Biochemist: The target is a YwpF-like protein from Bacillales: MKTFKLLQLEVQGQDLPLEDGVIINQENSRQSWLLEAFLTEDMNAFLTPLLEEQTVVHARAVISFPDNEPAPFELVVRAIKPIGERVSVLFSGKLVARRQQYAEQLLASLLAEDLSEEQLLTQFKTGMRNRPRL

The starting nanobody, numbered sequentially along its chain, is: QVQLQESGGGLVQAGGSLRLSCAVSGIIVSKLDFYWYRQAPGKQRELVAIIFRSGNTIYADSAKGRFTISRDNTKNTVYLQMDNLKPEDTAVYYCNADGSSTDYWGQGTQVTVSS

Structural biologist: All structures and binding effects here are predicted, not measured, and may be mistaken.

Biochemist: The nanobody's Phe52 rests against target Val22, Ile24, Glu36 and Phe38, while its Ser100 grazes target Asp20. Does Phe52Trp/Ser100Asn increase predicted binding, decrease it or leave it unchanged?

Structural biologist: It decreases greatly, and no reliable pose emerges. Tryptophan may be too bulky, though either mutation could be responsible. The starting design remains our reference.

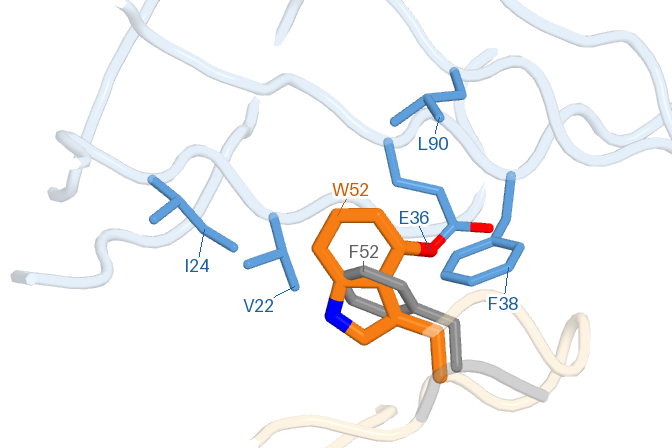
Phe52Trp is shown with the old side chain gray, the new one orange, and target residues including Ile24, Glu36 and Phe38 blue. Throughout, dashed lines are the polar contacts of just the one model drawn; a bond that most other predictions lack is treated as absent in the text.

Biochemist: Asn56 hydrogen-bonds to target Glu36 and Lys81, and Gly99 brushes target Lys5. True or false: Asn56Ile/Gly99Arg is predicted to favor binding.

Structural biologist: True, and it becomes the reference. Ile56 meets target Leu90, and Arg99 forms a salt bridge with target Glu19. The nanobody's Arg53 also gains one with target Glu36. Hydrophobic packing and charge pairing may both contribute.

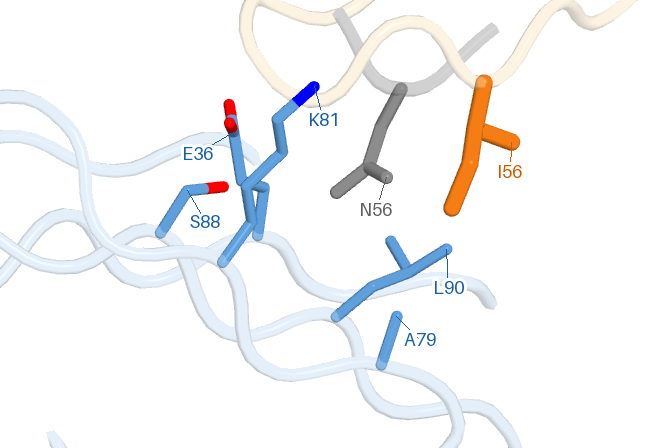
Asn56Ile is shown with target Glu36, Lys81 and Leu90.

Biochemist: Leu32 has no lasting contact, while Ser100 hydrogen-bonds to target Lys5 and Asp20. Is modeled complex formation favored or disfavored by Leu32Tyr/Ser100Ile?

Structural biologist: Disfavored. Tyr32 finds no partner. Ile100 keeps the backbone hydrogen bonds and reaches target Leu7, but loses serine's side-chain bond to Asp20, which may be the cost.

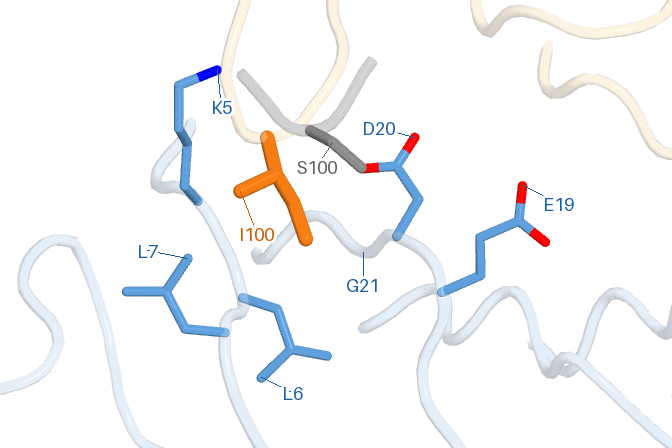
Ser100Ile is shown with target Lys5, Leu7 and Asp20.

Biochemist: Asp98, in CDR3, forms a salt bridge with target Lys5. How would you classify Leu32Tyr/Asp98Ala/Ser100Ile?

Structural biologist: Predicted binding increases, and all three mutations enter the reference. Only Asp98Ala separates this from the previous variant, so it makes the difference. Ala98 just grazes target Asp20. Removing a negative charge near that carboxylate probably outweighs losing the salt bridge.

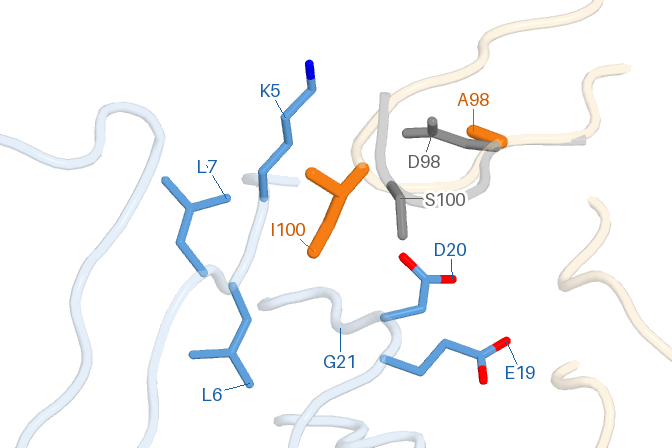
Asp98Ala/Ser100Ile appears beside target Lys5, Leu7 and Asp20.

Biochemist: Ile56 contacts target Leu90, and Ile100 lies against target Leu7 and Asp20. True or false: Ile56Asn/Ile100Leu should favor binding.

Structural biologist: False; predicted binding is far weaker. Asn56 recovers its original hydrogen bonds, but Arg53 loses its bridge to target Glu36, and Leu100 misses Leu7. Asparagine may compete with the arginine for Glu36, and leucine may fit less well.

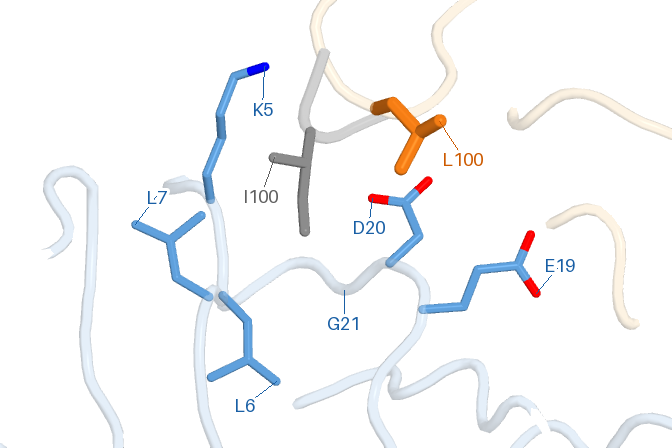
Ile100Leu is shown with target Lys5, Leu7 and Asp20.

Biochemist: Arg53 pairs with target Asp20 and Glu36, Ile58 touches target Met1 and Leu34, and Ser101 has no stable partner. Does Arg53Ser/Ile58Tyr/Ser101Gly favor or disfavor the complex?

Structural biologist: It strongly disfavors it in the prediction, leaving no trustworthy pose. Serine cannot replace arginine's salt bridges, a plausible cause, although the mutations are not separated.

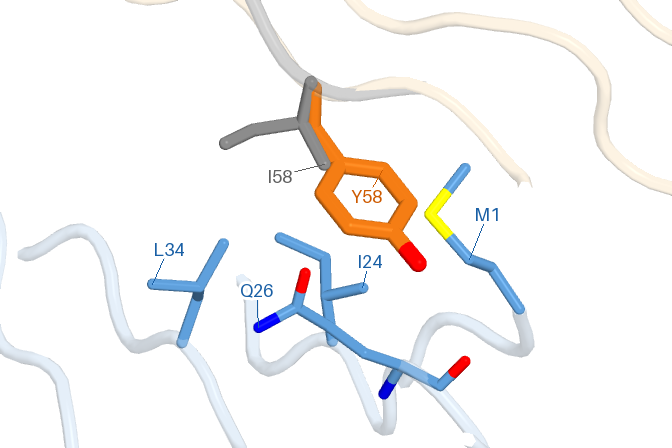
Ile58Tyr is laid onto the reference pose near target Met1, Ile24 and Leu34.

Biochemist: Phe52 now sits against target Ile24, Glu36 and Leu90, and Ile100 has backbone hydrogen bonds to target Lys5 and Asp20. Does binding rise, fall or hold with Phe52Leu/Ile100Pro?

Structural biologist: It is predicted to fall. Leu52 retains only Glu36, while Pro100 loses the Asp20 hydrogen bond and the contact with target Leu7. Leucine's smaller surface and proline's missing amide hydrogen could both matter.

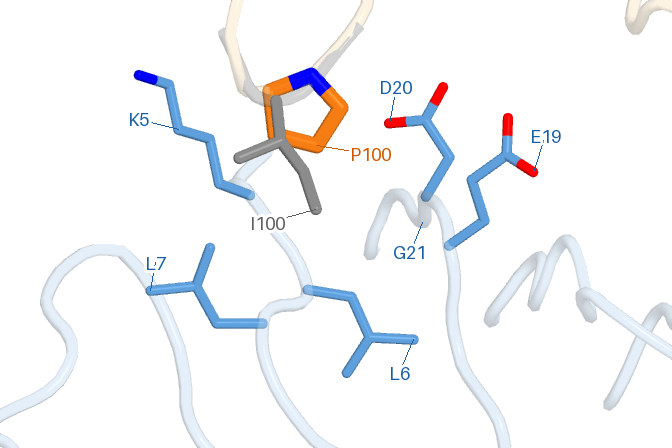
Ile100Pro appears with target Lys5, Leu7 and Asp20.

Biochemist: Arg53 also leans on target Phe38 and Ile83, as Ile100 does on target Leu7. True or false: Arg53Pro/Ile100Tyr is expected to favor binding.

Structural biologist: False; it fares far worse, with no dependable pose. Proline removes the positive charge and may distort CDR2, while tyrosine's share is unclear.

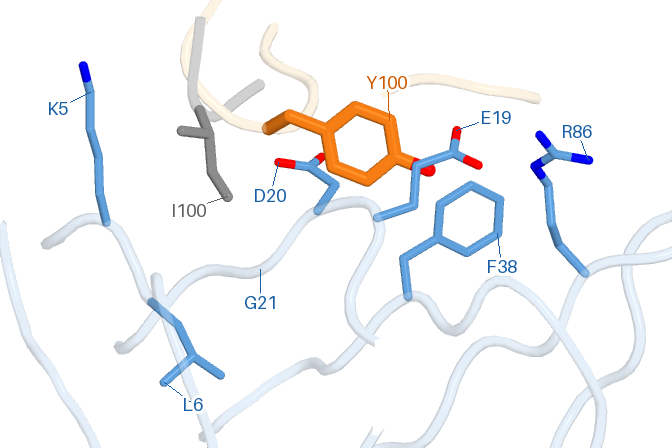
Ile100Tyr is overlaid on the reference pose near target Lys5, Asp20 and Phe38.

Biochemist: Phe52Lys/Ile100Lys replaces the side chains touching target Ile24 and Leu90 at one site and Leu7 at the other. Is complex formation favored or disfavored?

Structural biologist: Heavily disfavored in the model, which cannot place the nanobody confidently. Burying charges against those hydrophobic residues is probably costly.

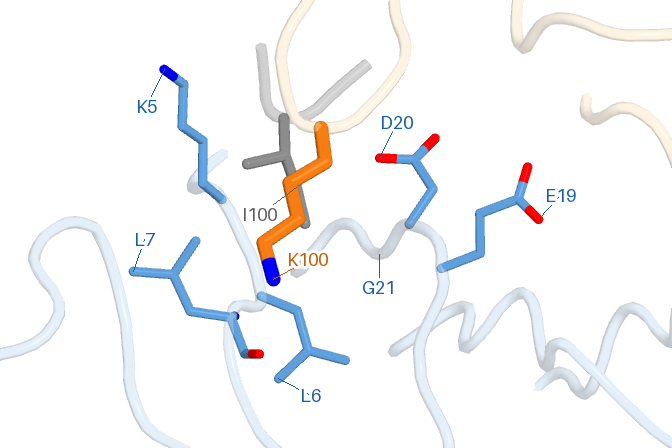
Ile100Lys is laid onto the reference pose beside target Lys5, Leu7 and Asp20.

Biochemist: Tyr59 skims target Met1, and Ile100 engages target Lys5, Leu7 and Asp20. How do you classify Tyr59Leu/Ile100Tyr?

Structural biologist: Predicted binding decreases. Leu59 still skims Met1, but Tyr100 holds only Asp20, suggesting that the ring fits poorly. Because a pose survives here, Arg53Pro probably contributes to the larger loss with Arg53Pro/Ile100Tyr.

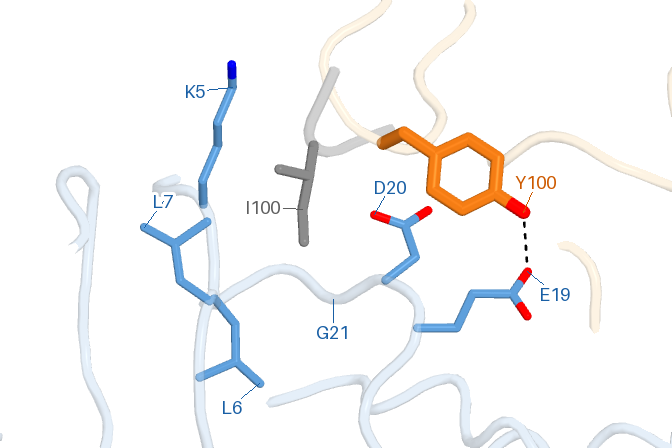
Ile100Tyr is shown with target Lys5, Leu7 and Asp20.

Biochemist: Asp33 sits near the like-charged target Glu36, Tyr35 touches target Thr3, and Arg53 bridges target Asp20 and Glu36. True or false: Asp33Trp/Tyr35His/Arg53Asn should favor binding.

Structural biologist: False; computed binding drops sharply, without a credible pose. Any relief from repulsion seems outweighed by the lost arginine, tryptophan's bulk or the change at 35.

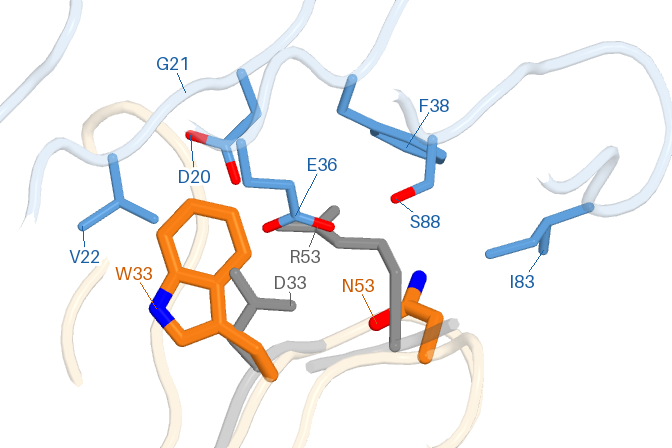
Asp33Trp/Arg53Asn is overlaid on the reference pose near target Asp20, Glu36 and Phe38.

Biochemist: In CDR2, Ser54 contacts target Lys81, and Ile56 contacts target Leu90. Does Ser54Thr/Ile56Thr favor or disfavor the complex?

Structural biologist: It is predicted to disfavor it greatly. Both contacts persist and Thr54 adds target Ser88, so the contacts do not explain the loss. Perhaps a polar group suits Leu90 poorly, as it might with Asn56.

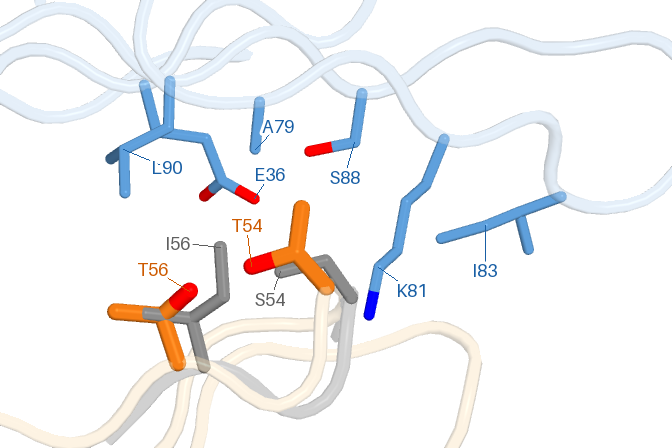
Ser54Thr/Ile56Thr appears with target Lys81, Ser88 and Leu90.

Biochemist: Arg53Ser/Ile58Tyr changes the partners of target Asp20 and Glu36, and of Met1 and Leu34, this time keeping the nanobody's Ser101. Is binding increased, decreased or unchanged?

Structural biologist: Greatly decreased in the prediction, again with no reliable pose. The damage therefore does not require Ser101Gly, but positions 53 and 58 remain entangled.

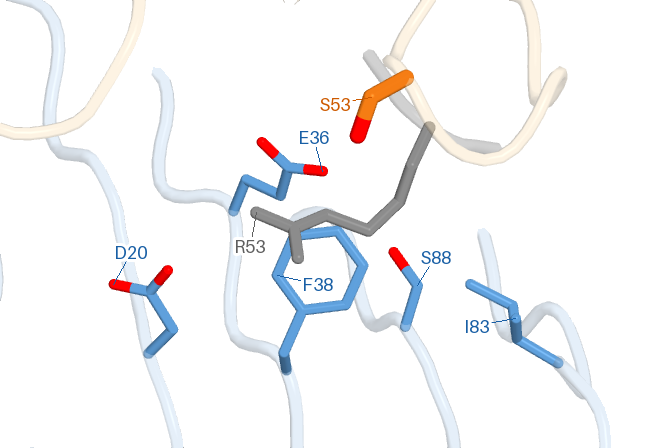
Arg53Ser is shown with target Asp20, Glu36 and Phe38.

Biochemist: Phe52 covers target Ile24, Glu36 and Leu90, and Arg99 pairs with target Glu19. True or false: Phe52Ile/Arg99Lys should favor binding.

Structural biologist: False; modeled binding weakens. Ile52, like leucine, keeps only Glu36. Lys99 touches target Asp20 but makes no bridge to Glu19. Shape and reach may matter even when hydrophobicity and charge are conserved.

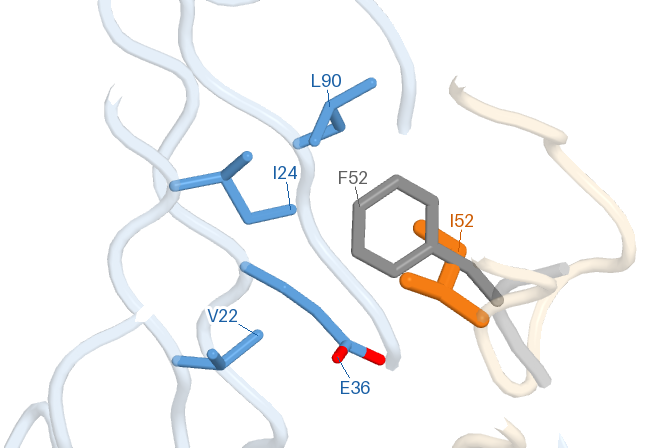
Phe52Ile appears with target Ile24, Glu36 and Leu90.

Biochemist: Neither Val29 nor Lys31, in CDR1, touches the target consistently. Is complex formation favored or disfavored by Val29Phe/Lys31Ala?

Structural biologist: Favored, by prediction, and both mutations join the reference. Phe29 makes no lasting contact and Ala31 merely brushes target Phe38, so the contacts offer little explanation. An effect on loop shape is possible.

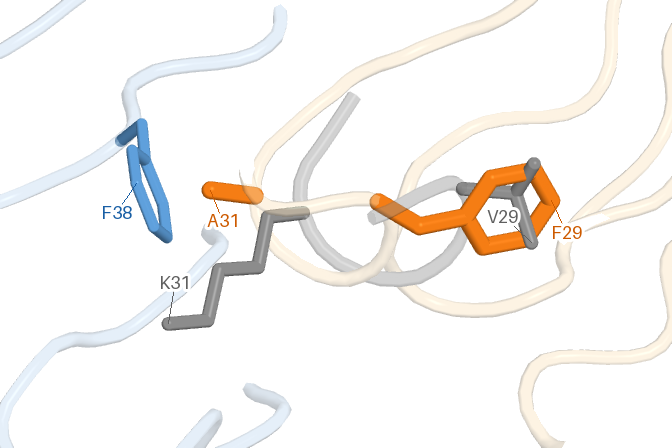
Val29Phe/Lys31Ala is shown with target Phe38.

Biochemist: Asp33 lies near target Glu36, Ala98 grazes target Asp20, and Arg53 pairs with both acids. How would you classify Asp33Ser/Arg53Leu/Ala98Glu?

Structural biologist: Predicted binding is much decreased. Ser33 hydrogen-bonds to Glu36, and Leu53 contacts target Phe38, Lys81 and Ser88, but Arg53's salt bridges vanish. Glu98 meets target Val22, while Ile100 loses target Lys5 and Leu7. Packing apparently cannot replace charge pairing, and an acid at 98 may again be unwelcome.

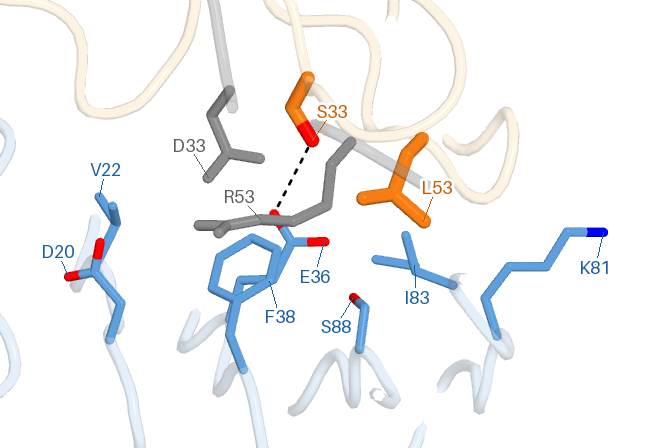
Asp33Ser/Arg53Leu appears with target Asp20, Glu36 and Phe38.

Biochemist: Asp33Ser/Arg53Gln changes the same neighbors of target Glu36 while keeping the nanobody's Ala98. True or false: it should favor binding.

Structural biologist: False; expected binding is far poorer, and no convincing pose forms. Glutamine is long and polar but neutral, which again suggests that arginine's charge matters, though Ser33 could contribute.

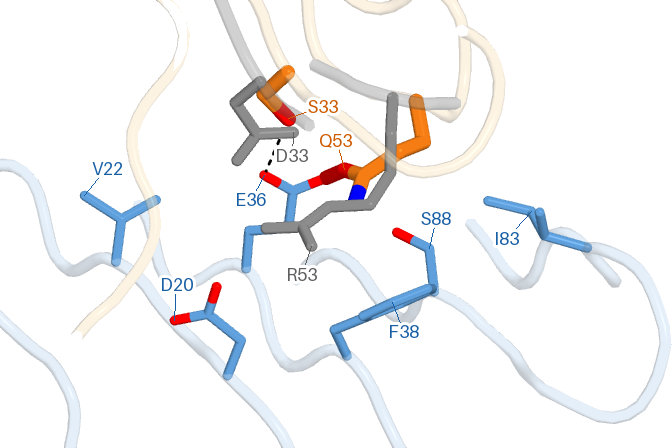
Asp33Ser/Arg53Gln is shown with target Asp20, Glu36 and Phe38.

Biochemist: Phe52 rests on target Ile24, Glu36 and Leu90, and Ile58 on target Met1 and Leu34. Does Phe52Trp/Ile58Gln favor or disfavor the complex?

Structural biologist: It strongly disfavors the modeled complex, leaving the pose uncertain. Both variants with Trp52 behave this way, which suggests crowding, although Gln58 also puts a polar group at a hydrophobic contact.

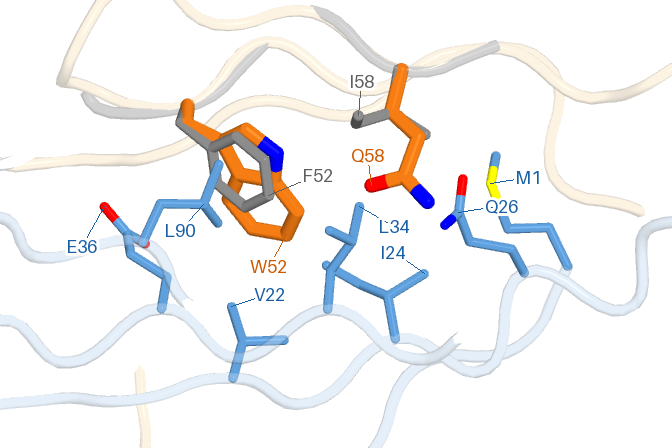
Phe52Trp/Ile58Gln is laid onto the reference pose near target Met1, Ile24, Leu34 and Leu90.

Biochemist: Which design comes out best overall?

Structural biologist: The one carrying Val29Phe/Lys31Ala/Leu32Tyr/Asn56Ile/Asp98Ala/Gly99Arg/Ser100Ile. It has a confidently modeled interface and is predicted to bind far better than the start. Its sequence is: QVQLQESGGGLVQAGGSLRLSCAVSGIIFSAYDFYWYRQAPGKQRELVAIIFRSGITIYADSAKGRFTISRDNTKNTVYLQMDNLKPEDTAVYYCNAARISTDYWGQGTQVTVSS

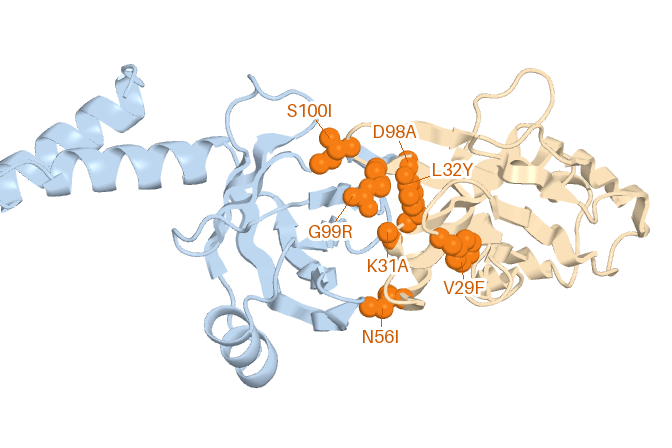
The final complex shows the target in pale blue and the nanobody in pale orange, with side chains that differ from the start as orange spheres.

Biochemist: What does this target want from a binder?

Structural biologist: The predictions favor positive charges facing the acids on its strands, with well-fitted hydrophobic groups alongside. In CDR2, that means Arg53 for target Asp20 and Glu36, Phe52 for target Ile24 and Leu90, and Ile56 also for Leu90. The nanobody's Leu47, Ile50 and Ile58 gather around target Met1. In CDR3, they favor a small, neutral residue at 98, Arg99 for target Glu19, and Ile100 against target Leu7, with backbone hydrogen bonds to target Lys5 and Asp20.

They argue against replacing Arg53 or Phe52, putting polar residues at 56 or 58, and placing an acid at 98. Most of these preferences are inferred from combined mutations; Asp98Ala is the only predicted gain traced to a single change.